# A minibinder for a DjlA domain protein, mutation by mutation

Our target is a protein from Pseudomonadota that contains a co-chaperone DjlA N-terminal domain. The site is mostly helical, with hydrophobic side chains among polar ones and a loop alongside. Every structure and effect I describe comes from computer prediction, and none has been confirmed by experiment.

Here is the target: MLSIFKKKLFSDISGNAEDMPPHVSAVLCLMIEIARMDGKIDDNEINEIKDFYLDLYPGGNFSEAFQELKDWTSHKESFNPFINIINSNCSKRMKIEILSNIWNVILSDDQVDHYENSLFMQIGEMLLISKNDLENIKN

And the starting binder, 75 residues with three helices: SIIEKLIEIAKKILDFLKKILTEMMNNNLAPSPYDYFGFPESSDPEVQKLRKIAKELYEIYVSIQDILEKLEELQ

Structure prediction before any mutation:
Amino acid sequence: MLSIFKKKLFSDISGNAEDMPPHVSAVLCLMIEIARMDGKIDDNEINEIKDFYLDLYPGGNFSEAFQELKDWTSHKESFNPFINIINSNCSKRMKIEILSNIWNVILSDDQVDHYENSLFMQIGEMLLISKNDLENIKN
Amino acid sequence: SIIEKLIEIAKKILDFLKKILTEMMNNNLAPSPYDYFGFPESSDPEVQKLRKIAKELYEIYVSIQDILEKLEELQ
């Protein structure tokens, strides 16, 4: 599947974390931090992140890239560095696609509650996406 | 054309607002998801006021972005 996010020349970039464009690694790190908020990343959340990664790098080594990105992040760190990279490098259309994938990670624990919905809406506001557009992504 | 000039101005305003919001985020003056879940009652009222200002700036940003999109549709 080709998306606006994937139209940039990812076919020439290896799937290694050190070779990723900064906005791609920031998105993956943001997903990892969201998944880690309750202490450990479960298999459903890993699979959602893996599916996103393989859409970008179909022949990539997800296990190696995931471990490198996980080491780079801390489950206790602020989202701000990743948000700022995304805001500096991504269009509104790319951000809507990013937020759709973030919503899938949030949903992967089979439950949406006040905590998870509030988290999604706040991340969307930090990414400078309107509340109307955020509600449309969830529906 | 006047529409092209308005588009250029709107883009400059959006860029400026993004820089302000980025700086506020770098100083923990914009709301963060961790703040929602840990500290809805920050004991520093100046920080709470600044975070409300950041939310107002966000609302302005998304309003101007909508205006820019409407202007670009006229092209």

Each mutant is built on, and compared with, the best design so far, which I call the working design.

## Across the three helices

We begin with Y36V and E69D. The binder's Tyr36, in helix 2, lies against target Gln122 and hydrogen-bonds to it, while Glu69, in helix 3, forms a salt bridge with target Lys92. The pair is predicted to improve binding, and we carry both forward. Asp69 keeps the bridge, and Val36 rests on target Leu119. That hydrophobic match may help, though I can't separate the two mutations.

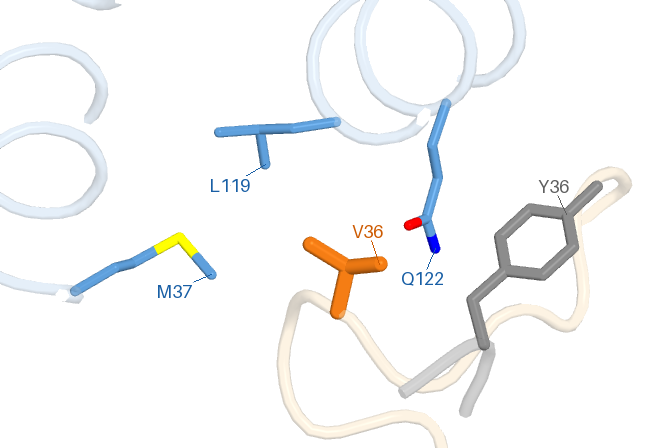
Y36V, with the old side chain in gray overlaid on the new pose, the new one in orange, and target Met37, Leu119 and Gln122 in blue. Here and below, any dashes link polar atoms that lie close in one sampled model; some don't hold up in repeat predictions, and the text doesn't count them.

Next come K18E and Y58F. Lys18, in helix 1, touches target Leu128 and hydrogen-bonds to the backbone of Asn87. Tyr58, in helix 3, covers target Glu125, Leu128 and Ile129, bonding to the Ile129 backbone. Here's my read: a large loss in predicted affinity. No reliable pose emerges. Both mutations remove hydrogen-bond donors, and either could be responsible.

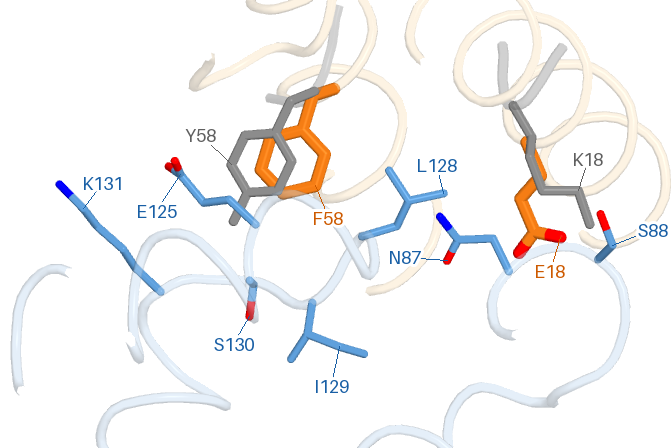
Y58F and K18E near target Asn87, Glu125, Leu128 and Ile129.

Now take Y34F with E59K. Tyr34, in helix 2, only grazes target Gln122, and Glu59, in helix 3, pairs with target Lys131. The expected effect is that binding gets much weaker. Phe34 meets target Met37, but Lys59 finds no lasting partner. I suspect the charge reversal, although Tyr34's hydroxyl disappears too.

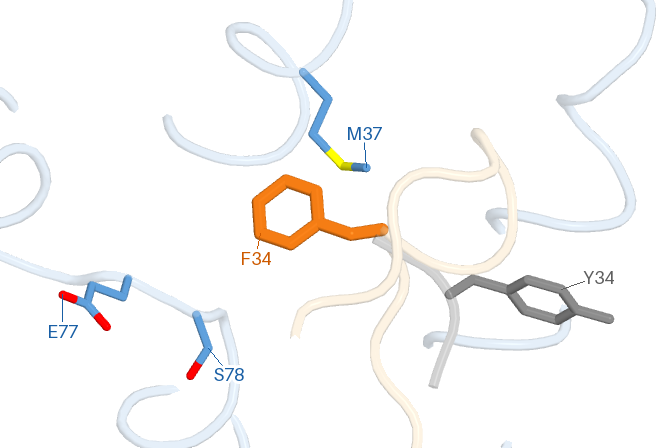
Y34F with target Met37, Glu77 and Ser78.

M25Q and F37Q change helices 1 and 2. Met25 touches target Met126 and bonds through its backbone to Asn80; Phe37 sits against target Met37, Phe79 and Leu119. This mutant's predicted binding is far weaker than the working design's. Its placement is uncertain, but polar amides plausibly suit those greasy partners poorly.

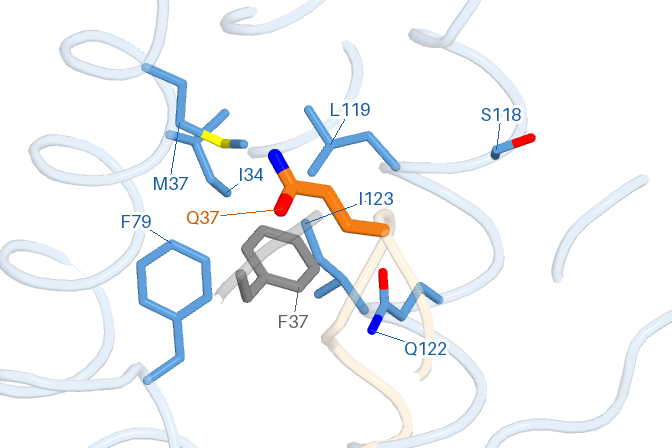
F37Q overlaid on the earlier pose, with target Met37, Phe79 and Leu119.

## Around the target's Leu128 loop

E59D shortens the binder's partner for Lys131, and Y61W enlarges a helix 3 ring resting on target Leu128. Together they are predicted to impair binding severely. There is no trustworthy complex to inspect, so I can only guess that reach or bulk matters.

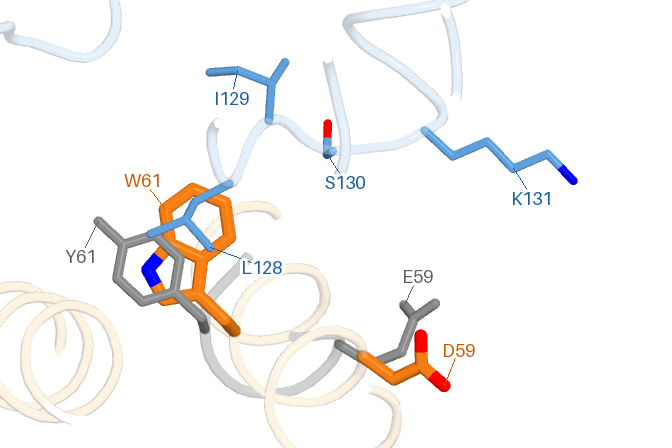
Y61W and E59D beside target Leu128 through Lys131.

Y61M and V62N replace that same ring and its neighbor, which leans on target Ser130. My read is a steep drop in computed affinity. The binder cannot be placed with confidence; perhaps a flexible chain and an amide fit this loop less snugly.

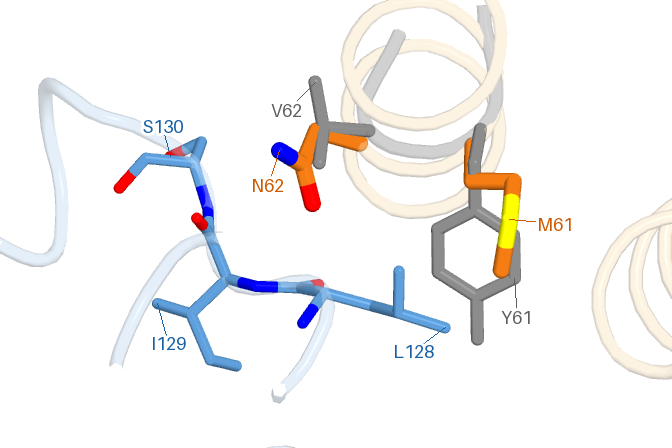
V62N and Y61M overlaid on the earlier pose, with target Leu128, Ile129 and Ser130.

K18R, by itself, replaces the lysine that contacts target Asn87 and Leu128. The predicted effect is stronger binding, so it joins the working design. Arg18 still touches both, but trades the Asn87 backbone bond for one to target Ser88. Arginine keeps the positive charge, and its longer reach and extra donors may suit this polar spot.

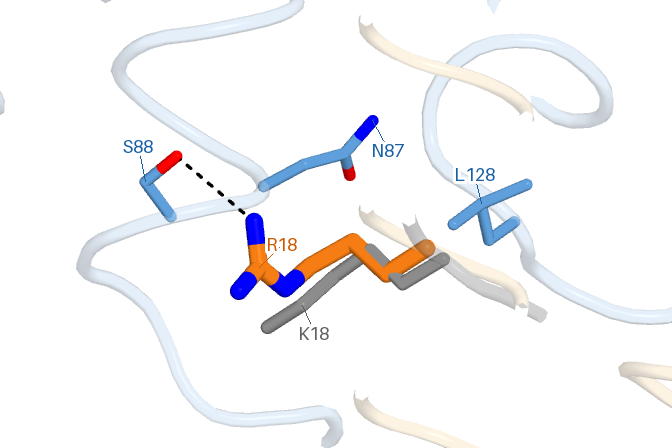
K18R with target Asn87, Ser88 and Leu128.

Y34A and Y58S remove two rings: Tyr34, now against target Met37 and Phe79, and Tyr58, against target Glu125, Leu128 and Ile129. Modelled binding is weaker than the working design's. Both small replacements scarcely reach the target, and the binder's Glu59 loses its salt bridge. Lost packing seems a reasonable explanation.

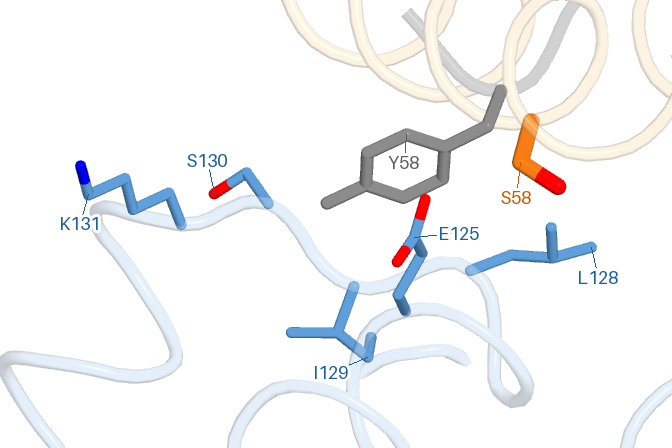
Y58S with target Glu125 and Leu128 through Lys131.

Y58G alone strips away the side chain covering Glu125 and the loop. It makes no real difference to predicted binding, and we keep Tyr58. The Glu59 bridge goes again, while the binder's Leu21 and Val62 settle onto target Leu128, perhaps compensating. So this ring looks dispensable, which suggests the previous loss comes from Y34A, or from serine specifically.

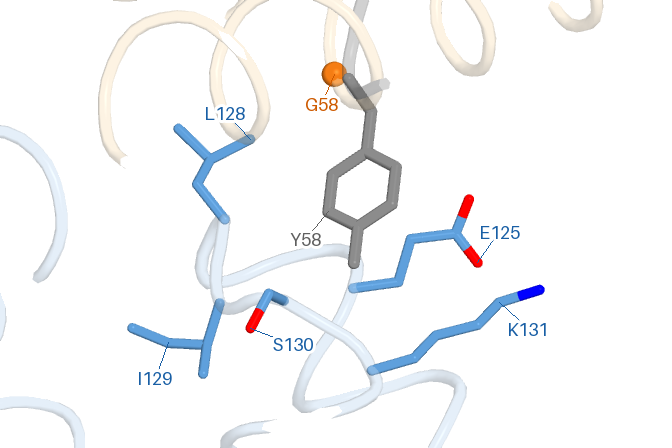
Y58G with target Glu125, Leu128 and Ile129.

Now Y58D, at that same position, comes with N28L, at a binder loop residue that just brushes target Asn80. Here's my read: affinity is predicted to fall sharply. No dependable pose results. Since glycine is tolerated, losing the ring is an unlikely cause. Aspartate might repel target Glu125, or Leu28 might do the harm.

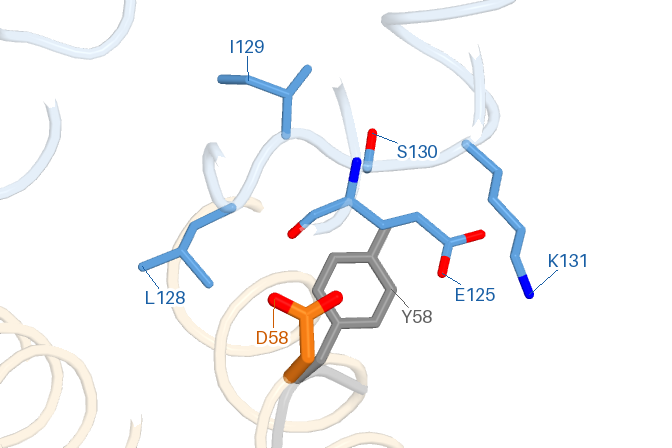
Y58D overlaid on the earlier pose, near target Glu125, Leu128 and Ile129.

## Helix 1, the binder's loops and their surroundings

T22N changes a helix 1 residue lying on target Asn84, and D69E lengthens the acid paired with target Lys92. Modelled binding gets neither stronger nor weaker, and neither mutation is kept. Asn22 still meets Asn84 and Glu69 still bridges to Lys92, which may be why so little changes.

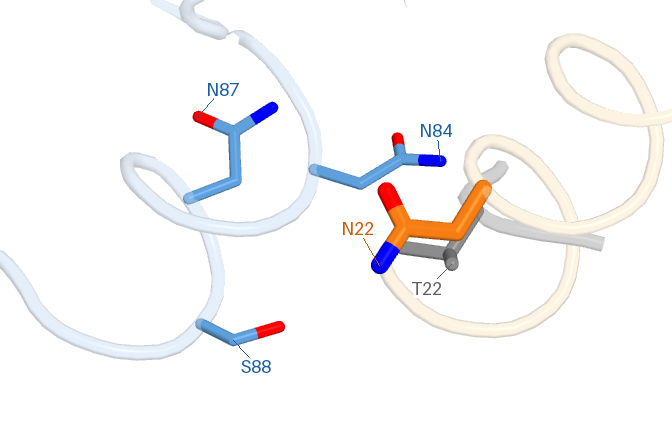
T22N with target Asn84, Asn87 and Ser88.

A30Y and F39Y alter two binder loop residues with no consistent target contact. Predicted binding is stronger than the working design's, and both go forward. Tyr30 lies on target Met126, while target Gln122 gains a hydrogen bond from the binder's Pro31 backbone and contact with Pro33. Tyr39 still has no steady partner, so added packing by Tyr30 is my preferred explanation, though it is never tested alone.

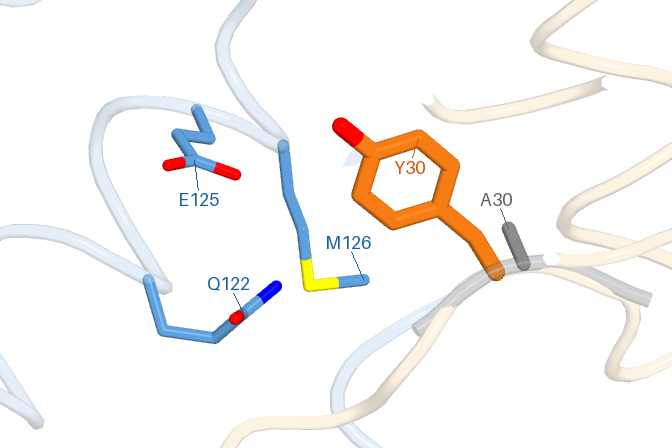
A30Y with target Gln122, Glu125 and Met126.

On this background we try T22N alone, again replacing the threonine against target Asn84. It is predicted to impair binding. Asn22 adds hydrogen bonds to target Asn87 and Ser88, yet the binder's Pro31 and Pro33 let go of Gln122, and Pro33 also leaves target Phe79. The local gain may come at the expense of fit elsewhere.

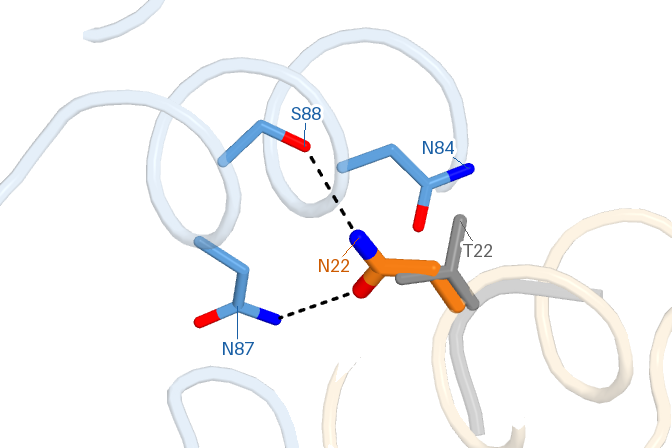
T22N beside target Asn84, Asn87 and Ser88.

Then T22N comes with V62N, changing the residues on target Asn84 and Ser130. My read is a large loss in expected affinity. Asn22 bonds to target Asn87 and Asn62 to the Ser130 backbone, but the same proline contacts vanish. The drop exceeds that of T22N alone, suggesting that position 62 prefers valine's nonpolar shape.

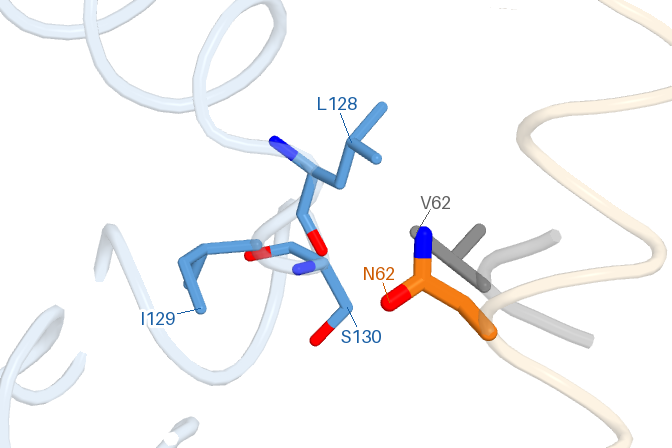
V62N with target Leu128, Ile129 and Ser130.

L21Y enlarges a helix 1 residue that hardly reaches target Leu128. The computed effect is about unchanged binding, so Leu21 stays. Tyr21 contacts target Met126 and Leu128 and bonds to the Glu125 backbone. Meanwhile, the binder's Arg18 leaves Leu128 and Tyr34 loses a hydrogen bond to target Glu33, so gains and losses may cancel.

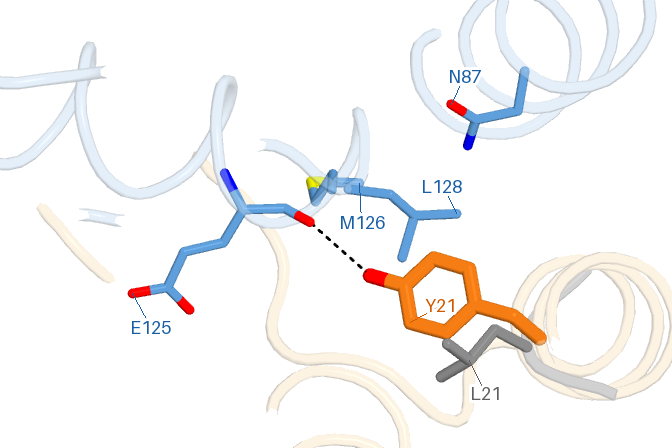
L21Y with target Asn87, Glu125, Met126 and Leu128.

Consider T22N with D35P. Thr22 rests on target Asn84, while Asp35, in helix 2, has no regular partner. Expected binding is on par with the working design's, and we adopt neither. The binder shifts: Asn22 bonds to target Asn84, Asn87 and Ser88, Pro35 skims target Glu77, and Tyr34 reaches target Tyr115 and Ser118. Pro33 loses packing, possibly offsetting those additions.

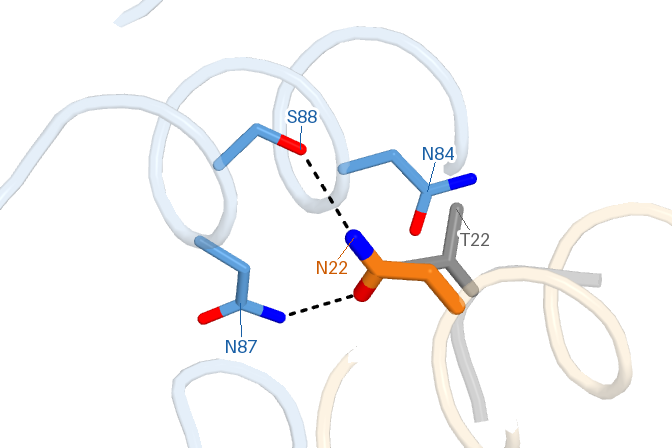
T22N near target Asn84, Asn87 and Ser88.

## The whole interface

The best design carries K18R, A30Y, Y36V, F39Y and E69D. Its interface is confidently modelled, and its predicted binding is far stronger than the starting design's.

Here is its sequence: SIIEKLIEIAKKILDFLRKILTEMMNNNLYPSPYDVFGYPESSDPEVQKLRKIAKELYEIYVSIQDILDKLEELQ

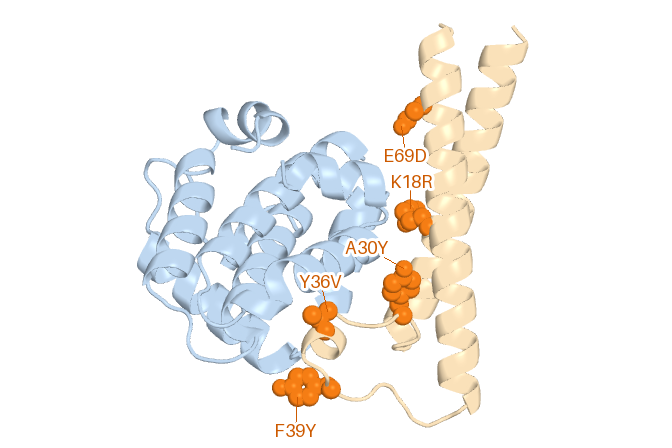
The final complex, with the target pale blue, the binder pale orange and the changed side chains as orange spheres.

So what does this target want? The predictions favor hydrophobic cover for its Met37, Phe79, Tyr115, Leu119 and Met126, supplied by the binder's Met25, Tyr30, Pro33, Tyr34, Val36 and Phe37. They favor arginine at binder position 18, beside target Asn87 and Ser88, the only gain traced to a single mutation. With less certainty, because the evidence comes from paired mutations, they favor Tyr61 and Val62 against the target's loop, glutamate at 59 facing target Lys131, and either acid at 69 facing target Lys92.

Binder position 58 can do without its ring. Mutants with acids at 18 or 58, lysine or aspartate at 59, or amides at 25, 37 or 62 are all predicted to fare badly, so treat those as risks. And be wary of adding hydrogen bonds at the cost of existing packing: asparagine at 22 can make new ones, yet never improves predicted binding.